The starting design is a 119-residue nanobody, modelled against an Fe-S metabolism associated domain-containing protein from Alteromonas, where it sits across a largely helical surface and the adjoining loops. Every structure and binding outcome described here is a computational prediction, not a measurement.

The target sequence is: MTENNNFPPIANELAKAKGWDEFTRTLMLAGKRLTPLDESLRDEHSAVPGCESPVWLFNKDGHFEGYSPSKIIRGVLAVLLEKANSLAPQERIQFDFEQYLQVCQLDRYLSQSRGNGIKAVIKRLQTDD

The starting nanobody is: EVQLVESGGGLVQAGGSLRLFCAASGFTVSDHTMAWLRQAPGKRREWVALILPNGRTDYAKSVKDRFTISRDNAKNTVSLQMNSLKPEDTAIYFCAKVDLAHPDLVSSWGQGTQVTVSS

Co-folded model of the target and the binder:
Amino acid sequence: MTENNNFPPIANELAKAKGWDEFTRTLMLAGKRLTPLDESLRDEHSAVPGCESPVWLFNKDGHFEGYSPSKIIRGVLAVLLEKANSLAPQERIQFDFEQYLQVCQLDRYLSQSRGNGIKAVIKRLQTDD
Amino acid sequence: EVQLVESGGGLVQAGGSLRLFCAASGFTVSDHTMAWLRQAPGKRREWVALILPNGRTDYAKSVKDRFTISRDNAKNTVSLQMNSLKPEDTAIYFCAKVDLAHPDLVSSWGQGTQVTVSS
Repeated sequence: MTENNNFPPIANELAKAKGWDEFTRTLMLAGKRLTPLDESLRDEHSAVPGCESPVWLFNKDGHFEGYSPSKIIRGVLAVLLEKANSLAPQERIQFDFEQYLQVCQLDRYLSQSRGNGIKAVIKRLQTDD
Repeated sequence: EVQLVESGGGLVQAGGSLRLFCAASGFTVSDHTMAWLRQAPGKRREWVALILPNGRTDYAKSVKDRFTISRDNAKNTVSLQMNSLKPEDTAIYFCAKVDLAHPDLVSSWGQGTQVTVSS
């Protein structure tokens, strides 16, 4: 009955996808909607190591922004940042982002070559004040 | 009103089987990710099994190949078939409605059903 709620989480759209093609399209579209971290903020301090493609993550006064030239990584970032930015800092630090990715059907990216970069993003989300 | 009622728990000898049931009302189970969680005395609640709206299932490593989550959309129920039970499976088992917007990832769960596995 409520029409005035927040935009449904990207994660809910992924959970409803009826196959890999729809899932991948939904993920990449989510990545396109991610507000990219400004290029002037893509430096050594915002860089996240451990991924074949570059990843940057910046905490702008409690709000995280990020970017990657990889469409898949941008999609995963969109899912992670939507959740991270919805949480108070105390909640974010304690939140199990790896379980969240598993429930979102994104756990395959934790075990692939790009998984180290995604885990490094998660670590920064859980430790950055 | 969302309600989840678990049943089917009990006492069983190691190696035995049980089937748990979760009756849902106030929502359609096939529209949501549903989960079974369990909590043993003195331990944190842990995720056991998931079934997503698209039908994909996933399991904790400790129960994979022994437990099977399923749903019956006509009856609006979720089930957990538990085979080859071990004393380590002793816990209260909870059926849960997953909510990915919720800080705890779960918006509703039942009171649970006790499963006790004796050696």

Residues are numbered sequentially along each chain, without an antibody numbering scheme. From the binder's CDR3, L100 lies against target A11, Y100 and V103, L105 rests on F95 and Y100, and the backbones of L100 and H102 hydrogen-bond to target K83. From CDR2, L50 meets target V103, while L52 and R56 both lean on Q105. Binder N54 hydrogen-bonds to the backbone of target A17, and D58 to Q102, close to the like charge of target D107. The framework contributes W47, against target Q99. Each round mutates the template, the best design so far, and is compared with it.

In the first round, predicted affinity for the L100->F variant goes down. The leucine occupies a hydrophobic patch formed by target A11, Y100 and V103. Phenylalanine is larger and more rigid, and may fit poorly in this design, although the variant has no reliable pose from which to judge.

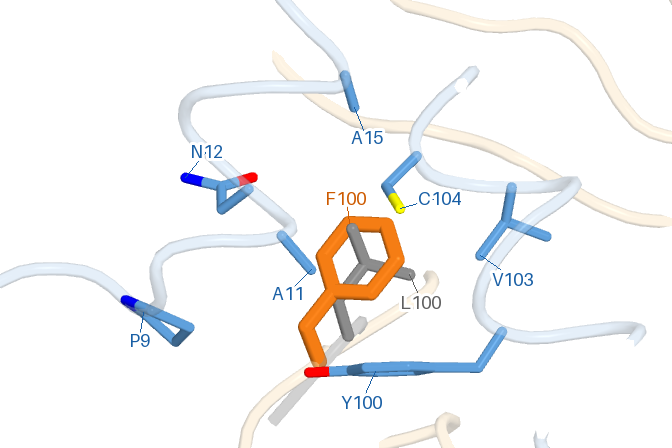
L100->F near target A11, Y100 and V103, with the old side chain in gray, the new one in orange and target residues in blue. Dashes in these pictures mark polar contacts in a single prediction; the text follows the consensus of the predictions, so the two can differ.

Were the binder to take on R56->N and L105->F together, the expected result would be weaker binding. The pair shortens a CDR2 side chain lying on target Q105 and enlarges a CDR3 side chain lying on F95 and Y100. The variant cannot be placed with confidence, and neither mutation can be blamed individually.

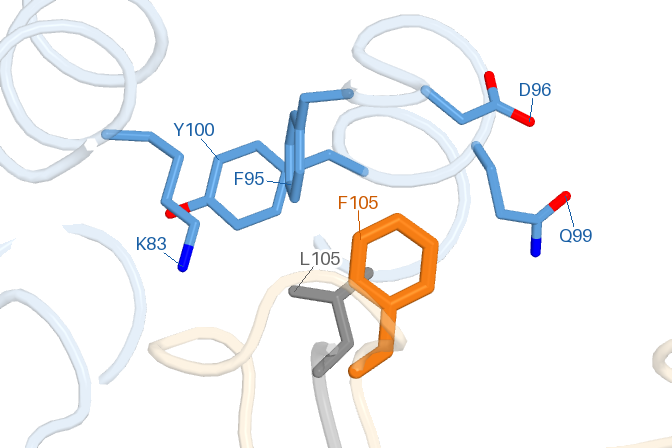
L105->F beside target F95, Q99 and Y100.

Under A101->Y, computed affinity for the target falls. The CDR3 alanine only grazes target K83, and the placement of the tyrosine variant is uncertain. One reading is that this part of the loop lacks room for an aromatic ring, despite the lightness of the original contact.

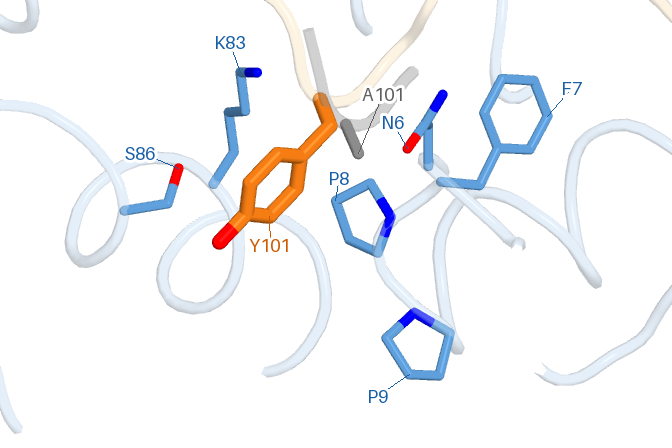
A101->Y with target F7, P8 and K83.

Predicted affinity for the variant carrying L52->S and R56->N goes up. Both original CDR2 residues press against target Q105. The small S52 now just brushes target A15, while N56 hydrogen-bonds to Q105 and Y109 and lies against R108. A neutral amide that both donates and accepts hydrogen bonds plausibly suits this polar, arginine-bearing edge better than another arginine does. The credit cannot be divided, however, and both mutations enter the template.

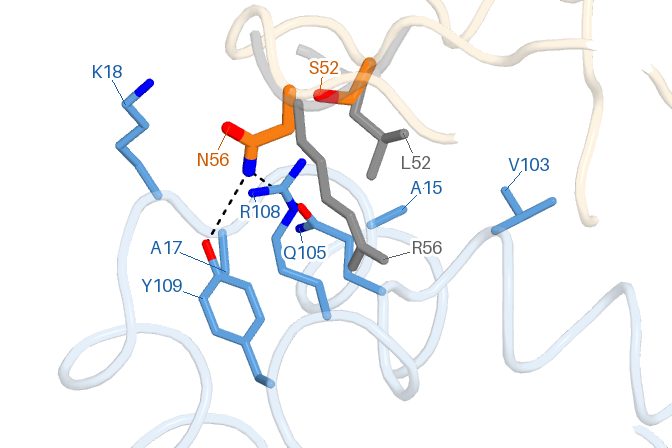
L52->S and R56->N among target A15, Q105, R108 and Y109.

If the binder took on P53->Y, the modelled result would be a large loss of binding. The proline makes only glancing contact with target A15, and no dependable pose emerges for its replacement. Proline restricts the backbone, so the loss may reflect a change in the shape of CDR2 as well as the bulk of tyrosine.

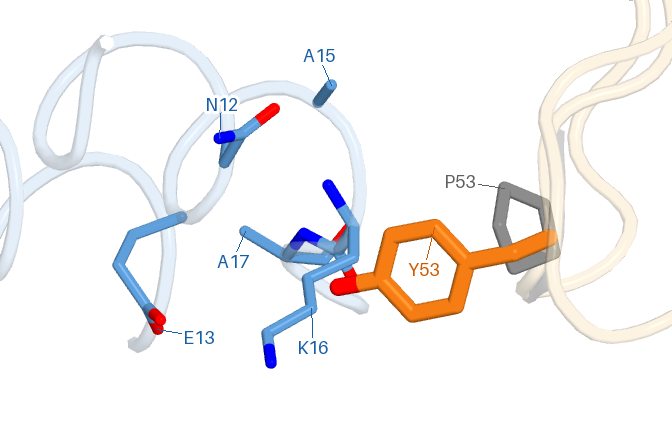
P53->Y laid onto the earlier design's pose, near target N12, A15 and K16.

Under P103->V, predicted affinity rises sharply. This CDR3 position skims target E91 and F95 both before and after, so its own contacts do not explain the gain. Elsewhere, binder L100 picks up contact with target N12, suggesting that removing the proline lets the loop settle more favorably. The valine is carried forward.

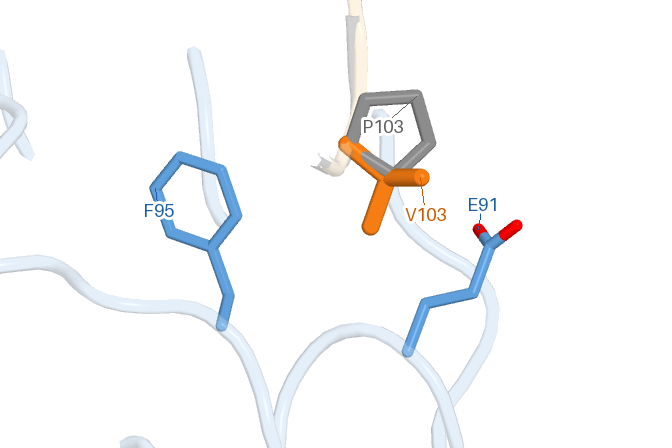
P103->V opposite target E91 and F95.

Computed affinity for the H102->D variant drops steeply. In the current template, this CDR3 histidine has only marginal contact with target K83 and F95. Aspartate brings a negative charge that could be costly to shield from water or be repelled by target E91, but without a trustworthy pose both explanations remain conjecture.

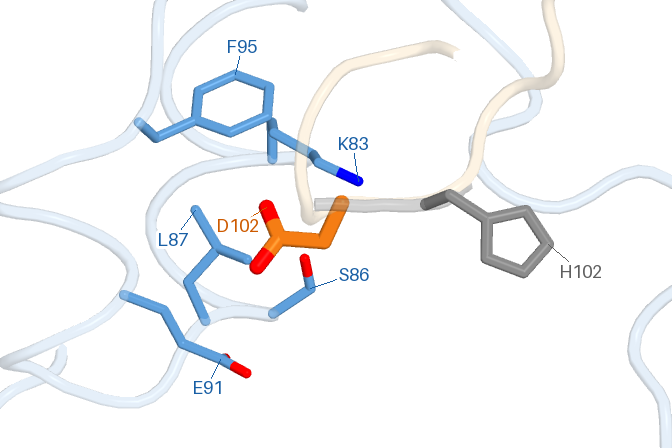
H102->D laid onto the earlier design's pose, with target K83, E91 and F95.

Were the current template to take on L100->F, the predicted result would be much weaker binding. The ring keeps the leucine's contacts with target A11, N12, Y100 and V103, and the backbone bond to K83 survives. It gains target A15 and C104 but gives up P8. Meanwhile, binder P53 and V103 reach target K16 and L87 respectively, and binder L50 leaves target Q102. The added contacts do not account for the outcome; in this setting, the larger ring may be accommodated at the expense of the surrounding fit.

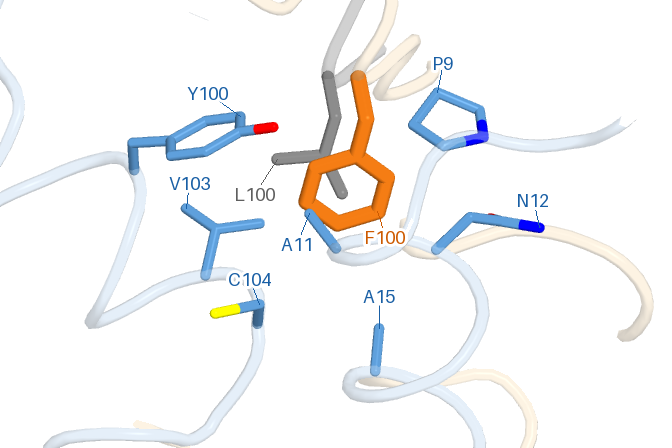
L100->F among target A11, N12, A15, Y100, V103 and C104.

With A101->D, modelled affinity goes down markedly. The alanine's backbone hydrogen-bonds to target K83 in this template, whereas aspartate scarcely meets that lysine despite its opposite charge. The binder shifts, separating its L50 from target Q102 and its L100 from target P8. Taken with the tyrosine result, this suggests that position 101 needs a small side chain.

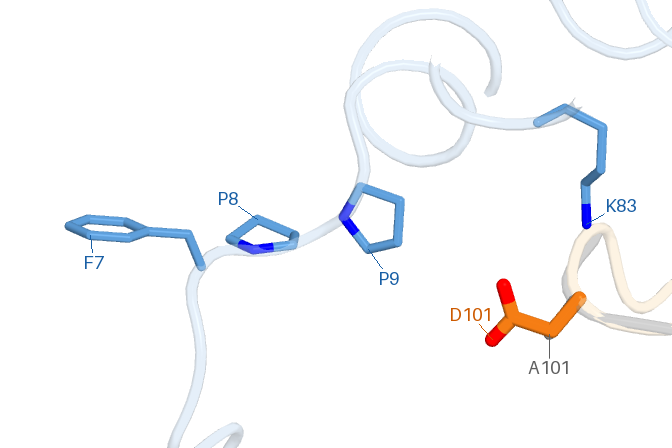
A101->D near target F7, P8 and K83.

Predicted affinity for the N56->D variant falls a long way. Aspartate forms a salt bridge with target R108 and retains the hydrogen bond to Y109, but the bond to Q105 disappears, as does the contact between binder L100 and target P8. The two side chains are almost the same size, so the amide's neutrality or its ability to donate a hydrogen bond probably matters more here than a charge pair.

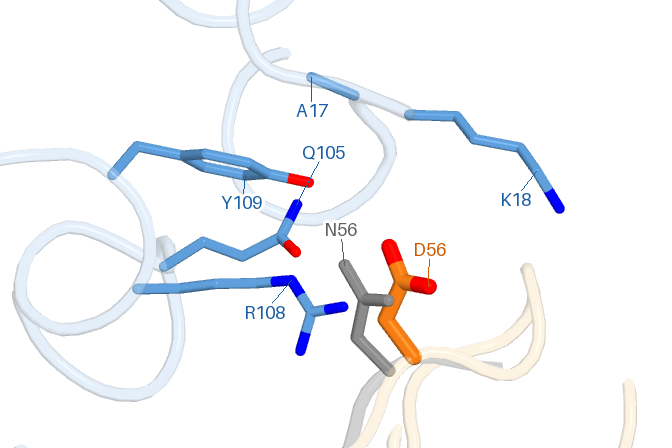
N56->D beside target Q105, R108 and Y109.

Were the binder to take on L100->A, a severe loss of binding would be expected. The leucine spans target P8, A11, N12, Y100 and V103, far more than a methyl group could cover. The variant has no well-defined pose, consistent with the removal of a hydrophobic anchor.

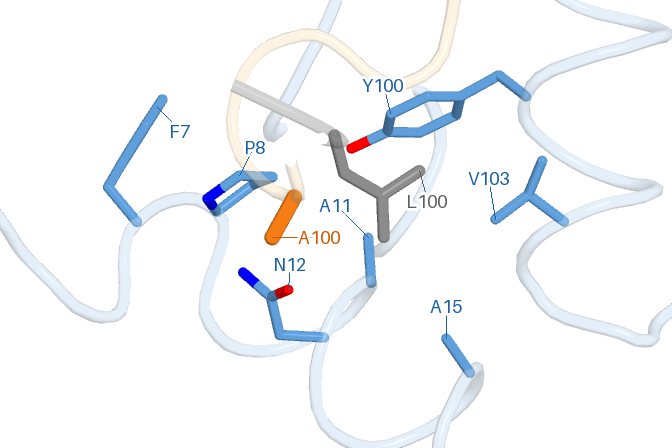
L100->A laid onto the earlier design's pose, with target P8, A11, Y100 and V103.

Under L100->W, computed affinity also goes down sharply. Tryptophan offers ample hydrophobic surface to the same patch, yet this variant cannot be positioned reliably either. The site appears to have an upper size limit as well as a lower one, which the fused rings may exceed.

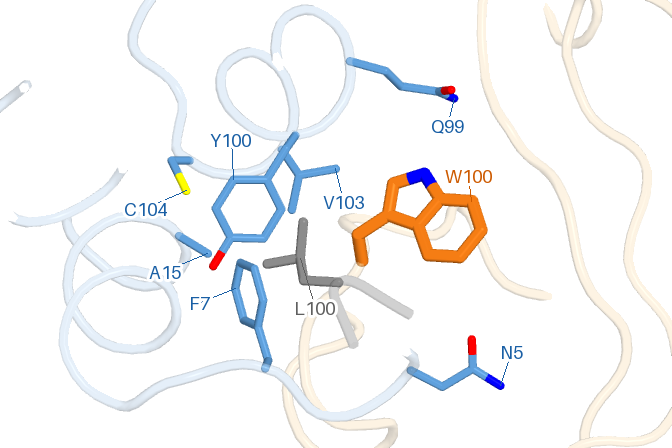
L100->W near target F7, A15, Y100 and V103.

Modelled affinity for the N54->W variant is much lower. In CDR2, the asparagine hydrogen-bonds to the backbone of target A17 and rests against K18. The tryptophan's contacts remain unresolved, but so large a group is likely to be awkward where the binder approaches the target's main chain.

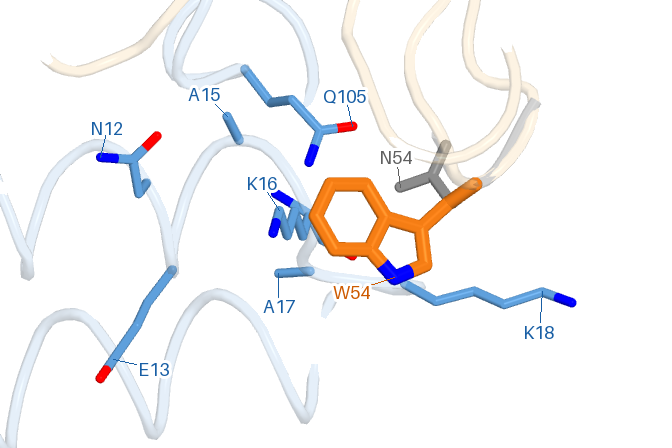
N54->W laid onto the earlier design's pose, beside target K16, A17 and K18.

If the binder took on H102->S and V103->P, the predicted result would be a large loss of binding. The contacts remain faint and unchanged, with position 102 near target K83 and F95 and position 103 near E91 and F95. Restoring the proline reverses an earlier large gain and could be enough to explain the decline, perhaps through loop shape. The serine's own effect is not isolated.

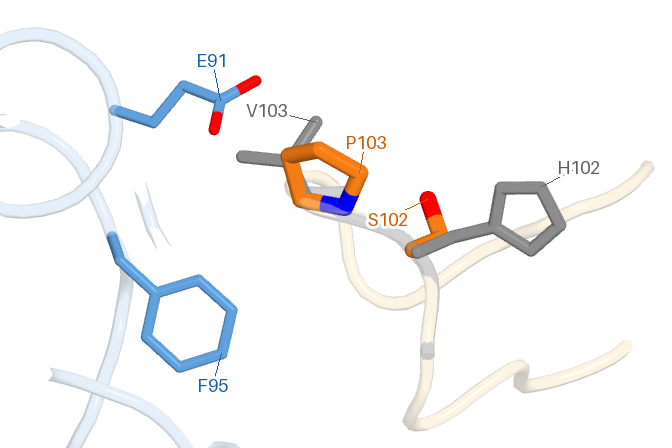
H102->S and V103->P opposite target E91 and F95.

Under N54->V, expected affinity for the target goes down. Valine lies against target K16 and K18 but loses the hydrogen bond to A17. Binder W47 gains target V103, while L50 parts from target Q102 and N56 from R108 and Y109. A branched side chain at this position thus seems to disturb the seating of CDR2 more widely.

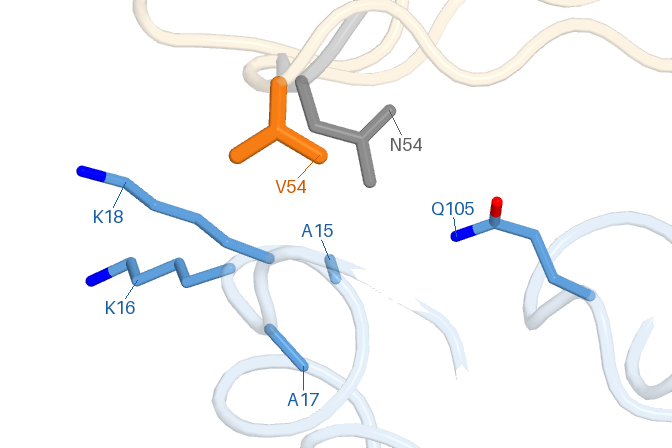
N54->V with target K16, A17 and K18.

Predicted affinity for the N54->G variant goes up. Glycine also gives up the asparagine's bond to target A17 and hardly reaches K18, so that bond appears dispensable. The substitutions at this position make sense together if the loop has little room here, or adopts a backbone conformation that is easy for glycine, accessible to asparagine and strained for valine or tryptophan. G54 joins the template.

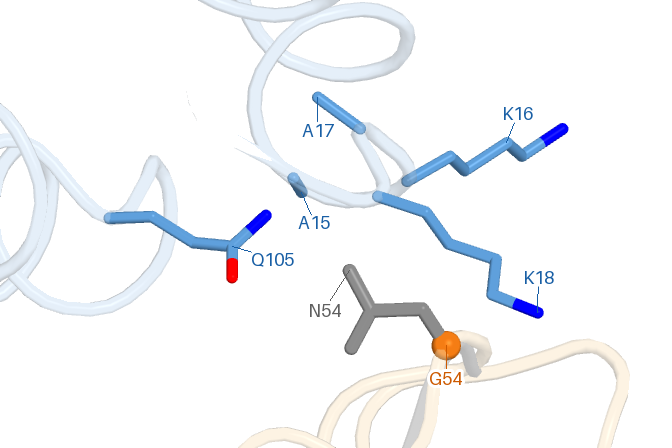
N54->G beside target A15, A17 and K18.

Were the binder to take on D58->S and L100->F, the computed result would be an improvement in binding. At position 58, a hydrogen bond and packing with target Q102 give way to a hydrogen bond with Q105. F100 retains all of the leucine's partners, this time including target P8, and adds A15 and C104. Binder S52 now lies against target A15 and bonds to its backbone, and W47 gains target V103. In exchange, binder T33 leaves target V103, and N56 loses its earlier hydrogen bond to Q105 and its packing with R108.

On its own, L100->F lowers predicted affinity in both earlier settings. The smaller, uncharged S58, the G54 already present, or both may let the binder sit so that the ring fits. It is also possible that D58->S supplies the gain, since it is never examined alone. Both mutations are carried forward.

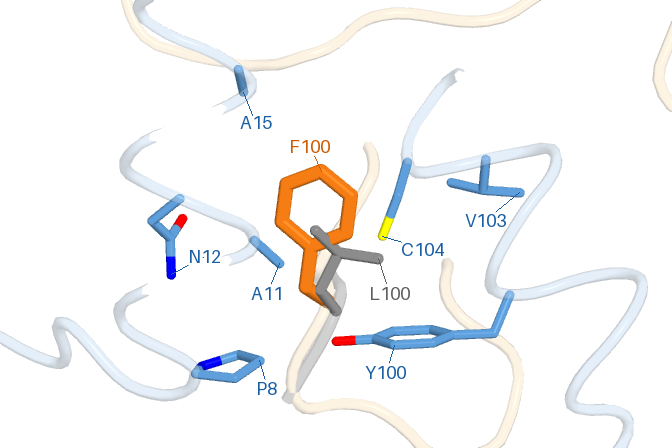
L100->F among target P8, A11, N12, A15, Y100, V103 and C104.

Under N56->Y and L105->K, predicted affinity falls steeply. In this template, N56 hydrogen-bonds to the backbones of target A17 and G19, lies against G19 and W20, and bonds to Q105 through its own backbone; tyrosine merely leans on Q105. Binder L105 covers target Q99, Y100 and V103, whereas lysine finds no lasting partner. The pose shifts, and binder S58, F100 and A101 lose target Q105, P8 and F7 respectively. Either crowding at a polar site or a charge on a hydrophobic surface could be responsible.

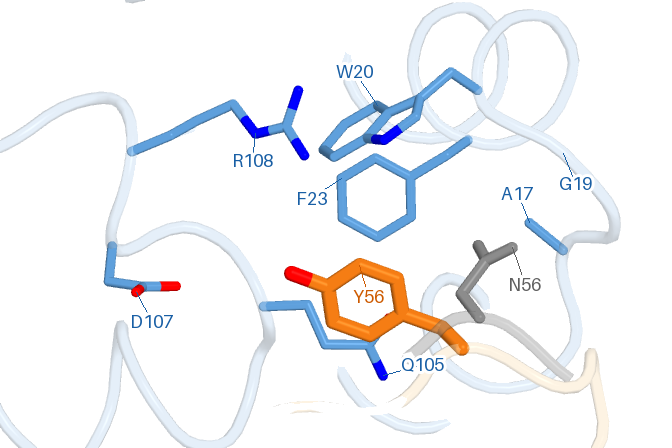
N56->Y near target A17, G19, W20 and Q105.

The best design overall therefore carries L52->S, N54->G, R56->N, D58->S, L100->F and P103->V. Its predicted binding is far better than that of the starting design, and its interface is modelled with confidence.

Its sequence is: EVQLVESGGGLVQAGGSLRLFCAASGFTVSDHTMAWLRQAPGKRREWVALISPGGNTSYAKSVKDRFTISRDNAKNTVSLQMNSLKPEDTAIYFCAKVDFAHVDLVSSWGQGTQVTVSS

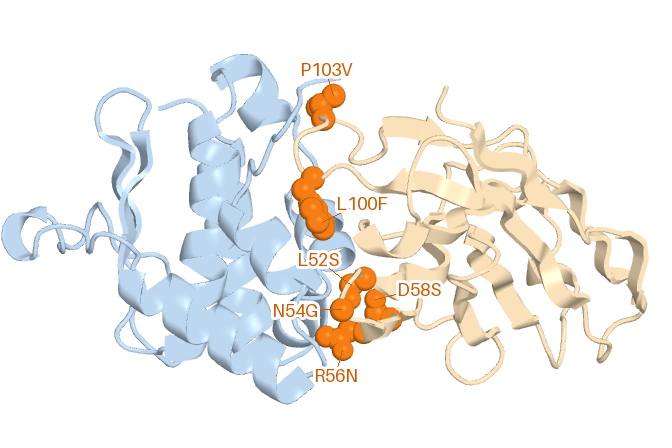
The whole final complex, with the target in pale blue, the binder in pale orange and the side chains that differ from the start as orange spheres.

Against this target, the predictions favor a hydrophobic anchor at binder position 100, lying between the target's P8 to A15 stretch and its Y100, V103 and C104, with a backbone hydrogen bond to K83. Leucine serves in that role, while phenylalanine is favored only in the design that also has G54 and S58. Binder W47, L50, V98 and L105 extend the nonpolar cover around target V103. The rest of CDR3 fares best with a small alanine at 101 against target F7, histidine retained at 102, and valine in place of proline at 103.

In CDR2, the predictions favor compact, uncharged residues that can approach the target's main chain. S52, P53 and G54 gather at target A15, with the serine and the glycine's backbone hydrogen-bonding to its backbone, while N56 bonds to target A17 and G19 and S58 to Q105. The predictions disfavor alanine or tryptophan at binder position 100, aromatic bulk at 53, 54 or 101, valine at 54, and aspartate at 56, 101 or 102, even where a positively charged target residue lies close by.